Ranking minibinder variants against XerC

The target is the site-specific tyrosine recombinase XerC from Pirellulaceae.

Target sequence: MASTLPALVQSYVEYLQRSGHKRRIVNITRQQLDYFVTWCQTQSITANDQISDTTAADYVGHLQNEVDLINGAAIGIRIVRERVTKLRRLFEWLARETNFSSDIAATVPPIDKRGKANLPSNSRYDQKLPA

Starting binder sequence: MSEEERNVRRVQWNTFQLIDFLFQKGFSEEIVKELANEYIDEATKEYGLSKKAEKKAKEFMEDVFERMASRYREIRKVEAEDQ

Co-folded model of the target and the binder:
């Protein structure tokens, strides 16, 4: 039985709490991972067995092309880096504590020192957004 | 992927951002859901979404709304307990 992404994020958050992370950090992490969960949901990805070897790269591509709803500007590079870092930590935890593929977990793109993700050439992210 | 599928995904993502923004500003659950529905109604007209696509957008909105409402209730409960 595949676990839902919200349930997995909840389990990870509980692990962080047991590990002594402060409540504020846990809440921020949950919020940032909720962006990933919700984006997956728009892609009809709702369970861990639906995450493929292109999912993380496609999400990062989405982040680099999204604009803040309120101010219309691209989301900041620091926000992109932080969300990608939280995704990487979630995937690493899943690979350690569950049957989640370590090969898939390793697909989270690195973010270079300028904050730009090195997306694999096989990314399938659709970058066309309305003006 | 079809143009309609792209538009549905755009509507879904925008709906999520709207819900999150309104909860951050402290709007009631009733108002947040009402405004999310109004956005989808407007977007359906603007993009000419089929009834199937509109239904998909509304079902997505309901799921996101419930998850976000639950999260914000928990956050506020914890804040009240810290007083």

All structures here are predicted, and every binding outcome is computed from them rather than measured.

The first round makes the edit E38K in the binder's second helix, where Glu38 has no lasting contact with the target. The variant is predicted to bind more strongly than the starting design. Lys38 makes no lasting contact either, and a salt bridge from binder Asp82 to target Arg23 disappears, so the contacts do not explain the gain. The variant becomes the reference, the best design so far, on which further edits are made.

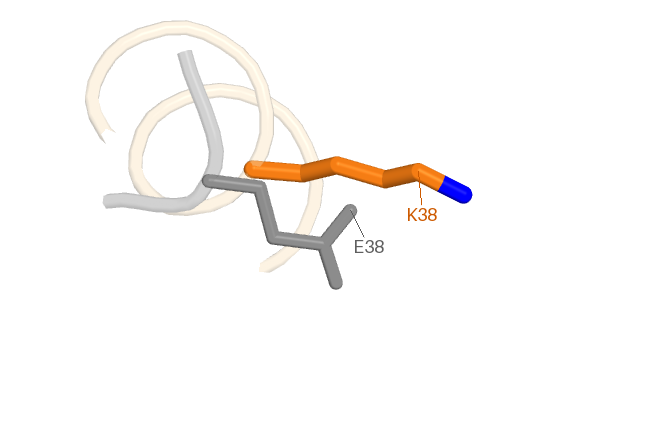
E38K, with the old side chain gray and the new one orange; target residues, blue in close-ups, are too distant to appear here. Here and below, any dashes link polar atoms that lie close in one sampled model; the description keeps to bonds found in a majority of the models.

Round two applies R6E/Q17K to the first helix. Arg6 has no regular partner, while Gln17 rests against target Leu69. With the pair in place, predicted binding is stronger than for the reference. Glu6 stays free, but Lys17 forms a salt bridge with target Glu66 and a hydrogen bond to the backbone of Val67. Binder Trp13 also gains a hydrogen bond to Glu66, and binder Phe21 picks up Leu69. A closer fit to this target loop may explain the gain, though neither edit is tested alone. Both are carried forward.

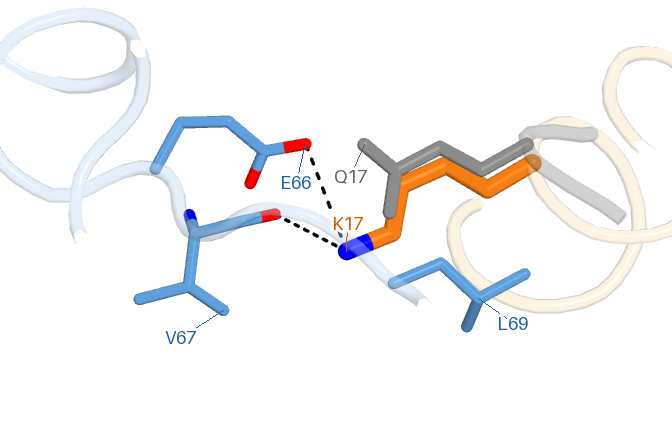
Q17K beside target Glu66, Val67 and Leu69.

Round three tests F60T in the third helix, where Phe60 lies across target Thr38, Gln41 and Thr42. Introducing it brings a steep decline in predicted binding. Thr60 reaches only Gln41, which suggests that a small side chain cannot cover the helical surface buried by the ring. Phe60 stays.

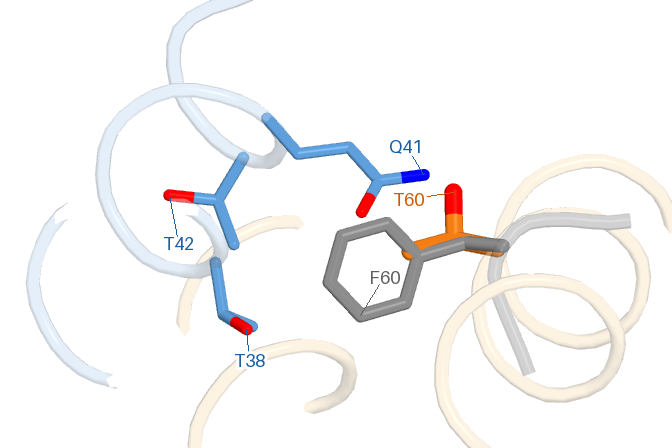
F60T with target Thr38, Gln41 and Thr42.

Round four combines R9Y/R67Y. Arg9, in the first helix, hydrogen-bonds to target Gln43 and the backbone of Thr42; Arg67, in the third, does so to target Thr38 and Gln41. Relative to the reference, the pair makes the modelled interaction far weaker, and it is dropped. The variant cannot be placed reliably on the target. Rigid tyrosines may be poor substitutes for flexible, charged arginines, but the share of each edit is unknown.

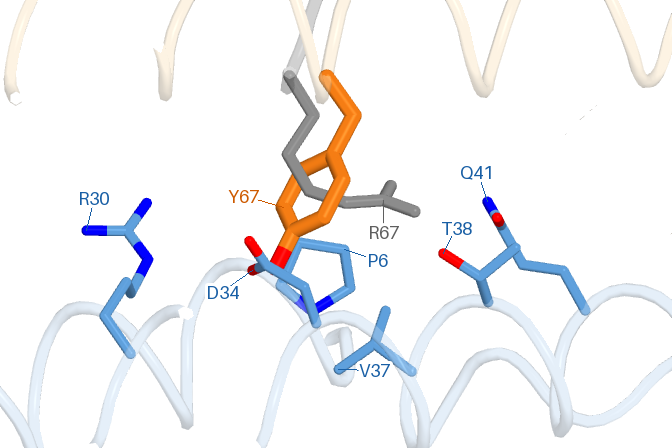
R67Y among target residues including Asp34, Thr38 and Gln41.

Round five makes the edit M68Y in the third helix, where Met68 only grazes target Asp34. The variant is expected to bind less strongly than the reference. Tyr68 now presses against Asp34, and its ring may shield that carboxylate from water without supplying a compensating bond. Met68 is retained.

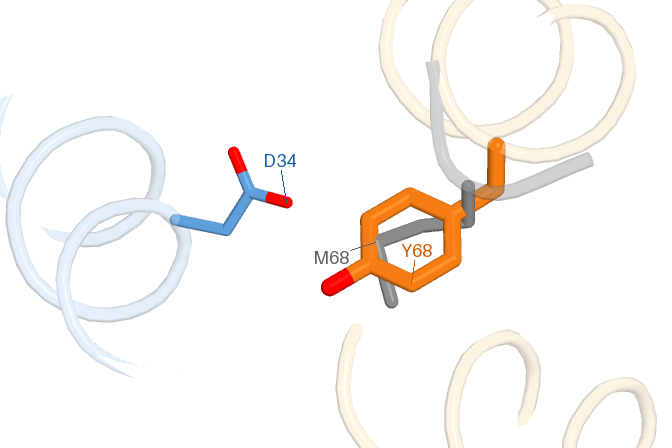
M68Y next to target Asp34.

Round six tries R9L. Besides its hydrogen bonds, binder Arg9 lies against target Thr42 and Gln43, near the like charge of target Arg124. With leucine in place, computed binding is much weaker than for the reference. Leu9 keeps only the contact with Thr42. A shorter, nonpolar side chain seems ill suited to this polar site, even though it removes a possible repulsion. Arg9 stays.

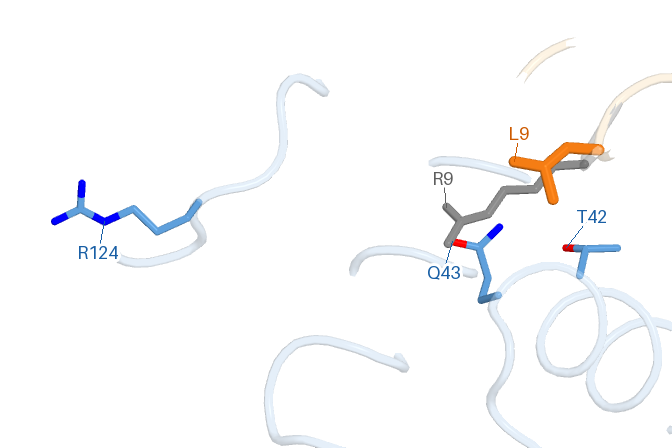
R9L with target Thr42, Gln43 and Arg124.

In round seven, F16Y adds a hydroxyl to a first-helix ring that sits on target Tyr35 and Thr38. The result is a decline in predicted binding. Tyr16 keeps both contacts and adds a hydrogen bond to target Asp34, but binder Lys17 loses its bond to target Val67, and binder Phe60 leaves target Thr38. Accommodating the hydroxyl may shift the binder enough to cost more than the new bond returns. Phe16 is kept.

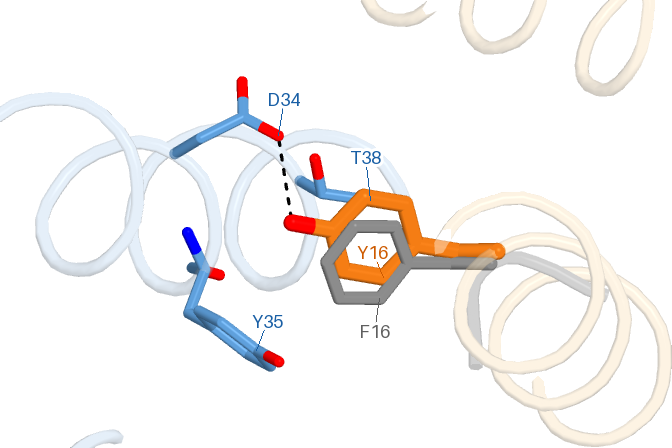
F16Y with target Asp34, Tyr35 and Thr38.

Round eight pairs R9K/Y72L, changing the arginine that bonds to target Thr42 and Gln43 and a third-helix tyrosine that brushes target Gln31. Relative to the reference, the predicted interaction is neither clearly stronger nor weaker. Lys9 touches Gln43 and remains near target Arg124 but lacks the hydrogen bonds, while Leu72 has no persistent contact. Unless the edits offset each other, a long, positively charged side chain may matter more at position 9 than those particular bonds. Neither edit is adopted.

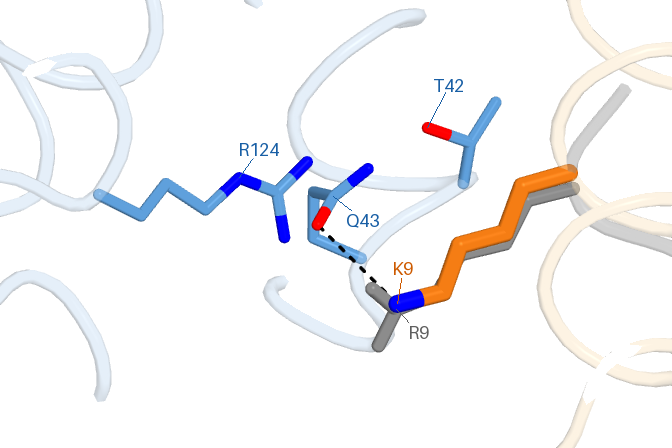
R9K near target Thr42, Gln43 and Arg124.

Round nine applies R67S/R71Y to the third helix. Arg67 bonds to target Thr38 and Gln41, while Arg71 forms a salt bridge with target Asp34 and lies against target Arg30. The variant is predicted to bind far less strongly than the reference. No dependable bound arrangement emerges. Serine is probably too short to replace the bonds of Arg67, but the tyrosine could also contribute. Both edits are discarded.

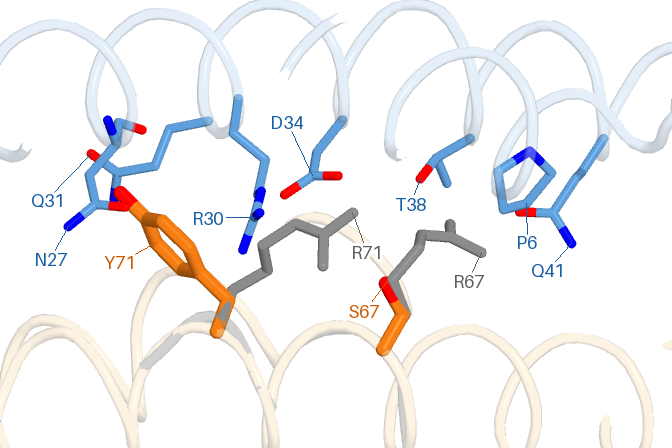
R67S/R71Y laid onto the earlier design's pose, with target residues including Arg30, Asp34, Thr38 and Gln41.

Round ten tests W13Y in the first helix. Trp13 nestles among target Tyr35, Thr38, Trp39, His62 and Glu66, and hydrogen-bonds to Glu66. With tyrosine in place, modelled binding is weaker than for the reference. Tyr13 bonds to His62 and Glu66 and still touches Trp39, but lets go of Tyr35 and Thr38. The indole's broad coverage appears to be worth more than the added polar bonding and new third-helix contacts with target Asn27 and Gln31. Trp13 stays.

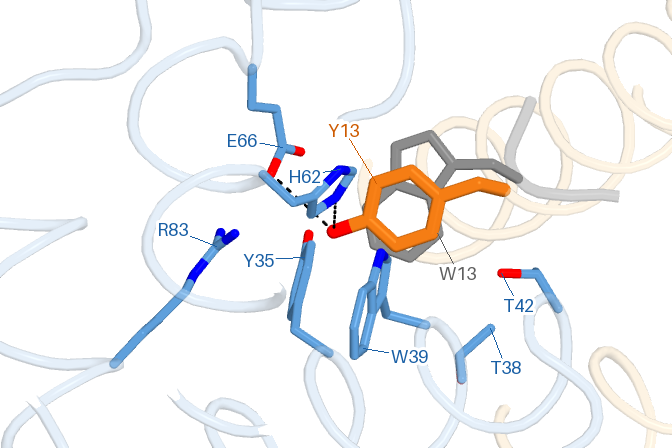
W13Y among target residues including Tyr35, Thr38, Trp39, His62 and Glu66.

Round eleven, F60N, returns to the binder ring that covers target Thr38, Gln41 and Thr42. Introducing asparagine produces a large drop in predicted binding. The binder's placement is too uncertain to assign contacts. As with threonine, a small polar residue probably cannot replace the ring's nonpolar surface, and the reference is unchanged.

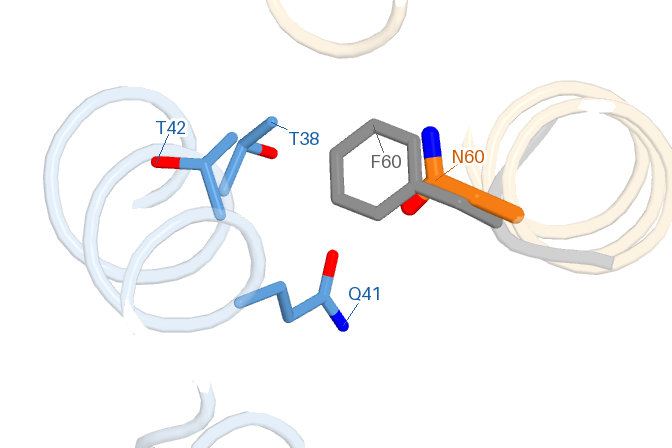
F60N with target Thr38, Gln41 and Thr42.

Round twelve combines W13H/F16N. Both original rings contact target Tyr35 and Thr38, and Trp13 extends to target Trp39, His62 and Glu66. Relative to the reference, the pair makes the computed interaction much weaker. The model settles on no trustworthy complex. Shrinking neighbouring aromatics into polar residues plausibly strips the interface of its hydrophobic centre, although the two effects cannot be separated. Neither edit is kept.

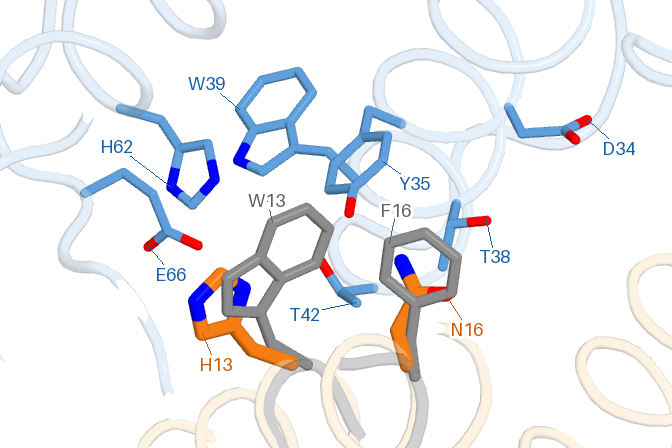
W13H/F16N laid onto the earlier design's pose, with target residues including Tyr35, Thr38, Trp39 and His62.

Round thirteen makes the edit K17Y, replacing the lysine that pairs with target Glu66 and bonds to the backbone of Val67. The variant is expected to bind far less strongly than the reference. Tyr17 turns to target Asp68 and Leu69, hydrogen-bonding to the former. Binder Asn14 now touches Leu69 in place of binder Phe21, and binder Trp13 loses its bond to Glu66. Lysine, which is retained, seems both to complement the loop's negative charge and to support neighbouring contacts.

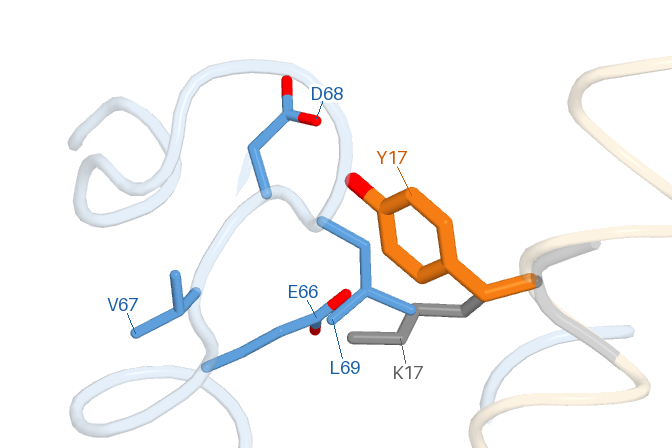
K17Y beside target Glu66, Val67, Asp68 and Leu69.

Round fourteen tests D20F in the first helix, where Asp20 hydrogen-bonds to target Tyr35. With phenylalanine in place, predicted binding is much weaker than for the reference. Phe20 lies against target Gln31 and Tyr35 but cannot reproduce the bond. These polar groups apparently need a polar partner more than added bulk, so Asp20 stays.

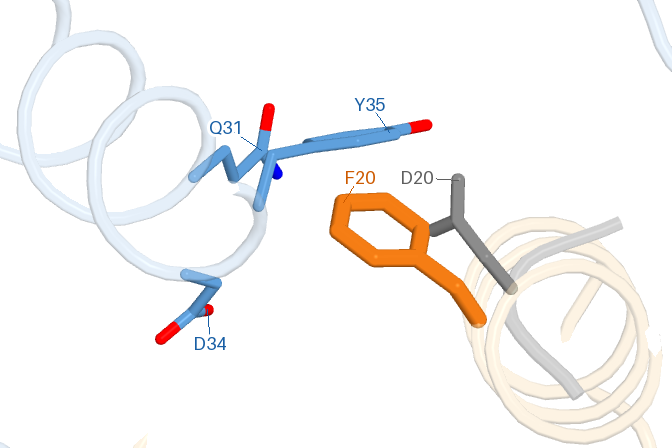
D20F with target Gln31, Asp34 and Tyr35.

Round fifteen joins R9T/F16S, altering the arginine at target Thr42 and Gln43 and the ring on target Tyr35 and Thr38. Together they bring a sharp decline in modelled binding. Thr9 touches only Thr42, and Ser16 scarcely reaches Thr38. The third helix gains contacts with target Asn27, Gln31 and Asp34, but these seem unable to offset the first helix's lost reach. Either edit or both could be responsible, and neither is adopted.

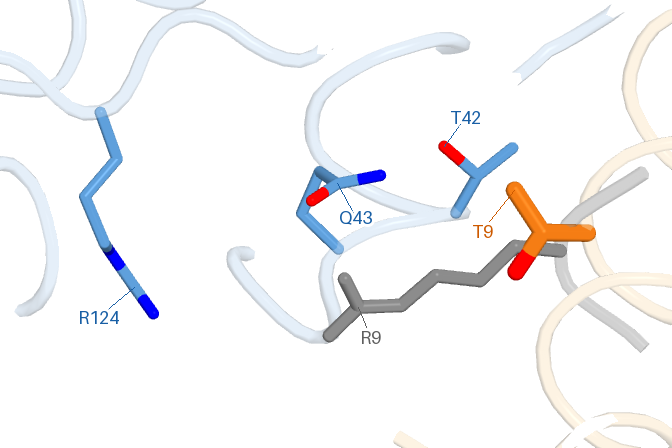
R9T with target Thr42, Gln43 and Arg124.

Round sixteen tries R71I. Binder Arg71 forms a salt bridge with target Asp34 while lying against the positively charged target Arg30. Relative to the reference, the edit makes the predicted interaction stronger. Ile71 fits against target Arg30, Gln31 and Asp34, and binder Asp20, Arg67 and Ile75 gain packing with target Tyr35, Asp34 and Asn27, respectively. Relief of charge repulsion and a closer fit probably outweigh the lost salt bridge. This variant becomes the reference.

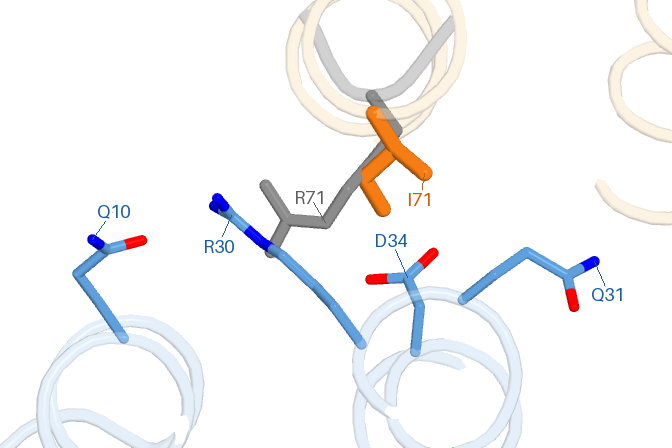
R71I with target Gln10, Arg30, Gln31 and Asp34.

Round seventeen makes the edit D82E near the end of the third helix, where Asp82 has no stable target partner in the reference. The variant is predicted to bind about as strongly as the reference. The longer Glu82 forms a salt bridge with target Arg24, but an ion pair at the rim, probably exposed to water, may add little. The edit is not carried forward.

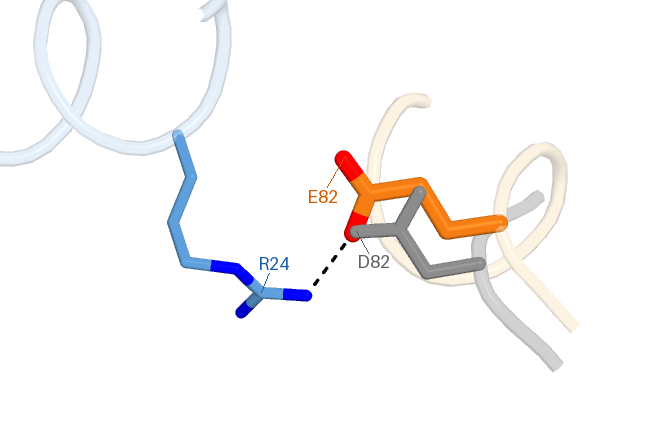
D82E beside target Arg24.

The best design overall is the variant from round sixteen, carrying R6E/Q17K/E38K/R71I. Its interface is modelled with confidence, and its predicted binding is far stronger than that of the starting design.

Final binder sequence: MSEEEENVRRVQWNTFKLIDFLFQKGFSEEIVKELANKYIDEATKEYGLSKKAEKKAKEFMEDVFERMASIYREIRKVEAEDQ

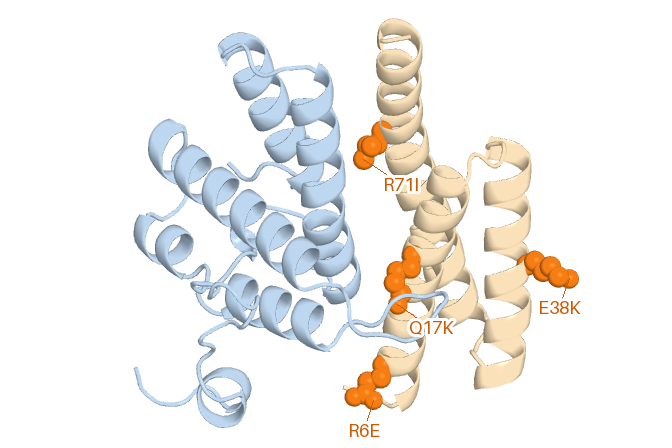
The whole final complex, with the target pale blue, the binder pale orange and the side chains that differ from the start as orange spheres.

Against this target, the predictions favor an aromatic core on the binder's first and third helices. Trp13 spans target Tyr35, Thr38, Trp39, His62 and Glu66, Phe16 covers target Tyr35 and Thr38, and Phe60 covers target Thr38, Gln41 and Thr42. Around this core they favor matched polar partners: Lys17 for target Glu66 and the Val67 backbone, Asp20 for target Tyr35, and arginine, or perhaps lysine, at position 9 to reach target Gln43. Binder Arg67 bonds to target Asp34, Thr38 and Gln41 and looks worth keeping, though it is never changed alone. At binder position 71, beside target Arg30, compact, nonpolar isoleucine is preferred to arginine.

The predictions disfavor shrinking the core rings or making them more polar, shortening binder position 9, and placing tyrosine at 17 or 68 or phenylalanine at 20. An added hydrogen bond or salt bridge does not by itself improve predicted binding, so each should be weighed against the packing and neighbouring contacts it may displace.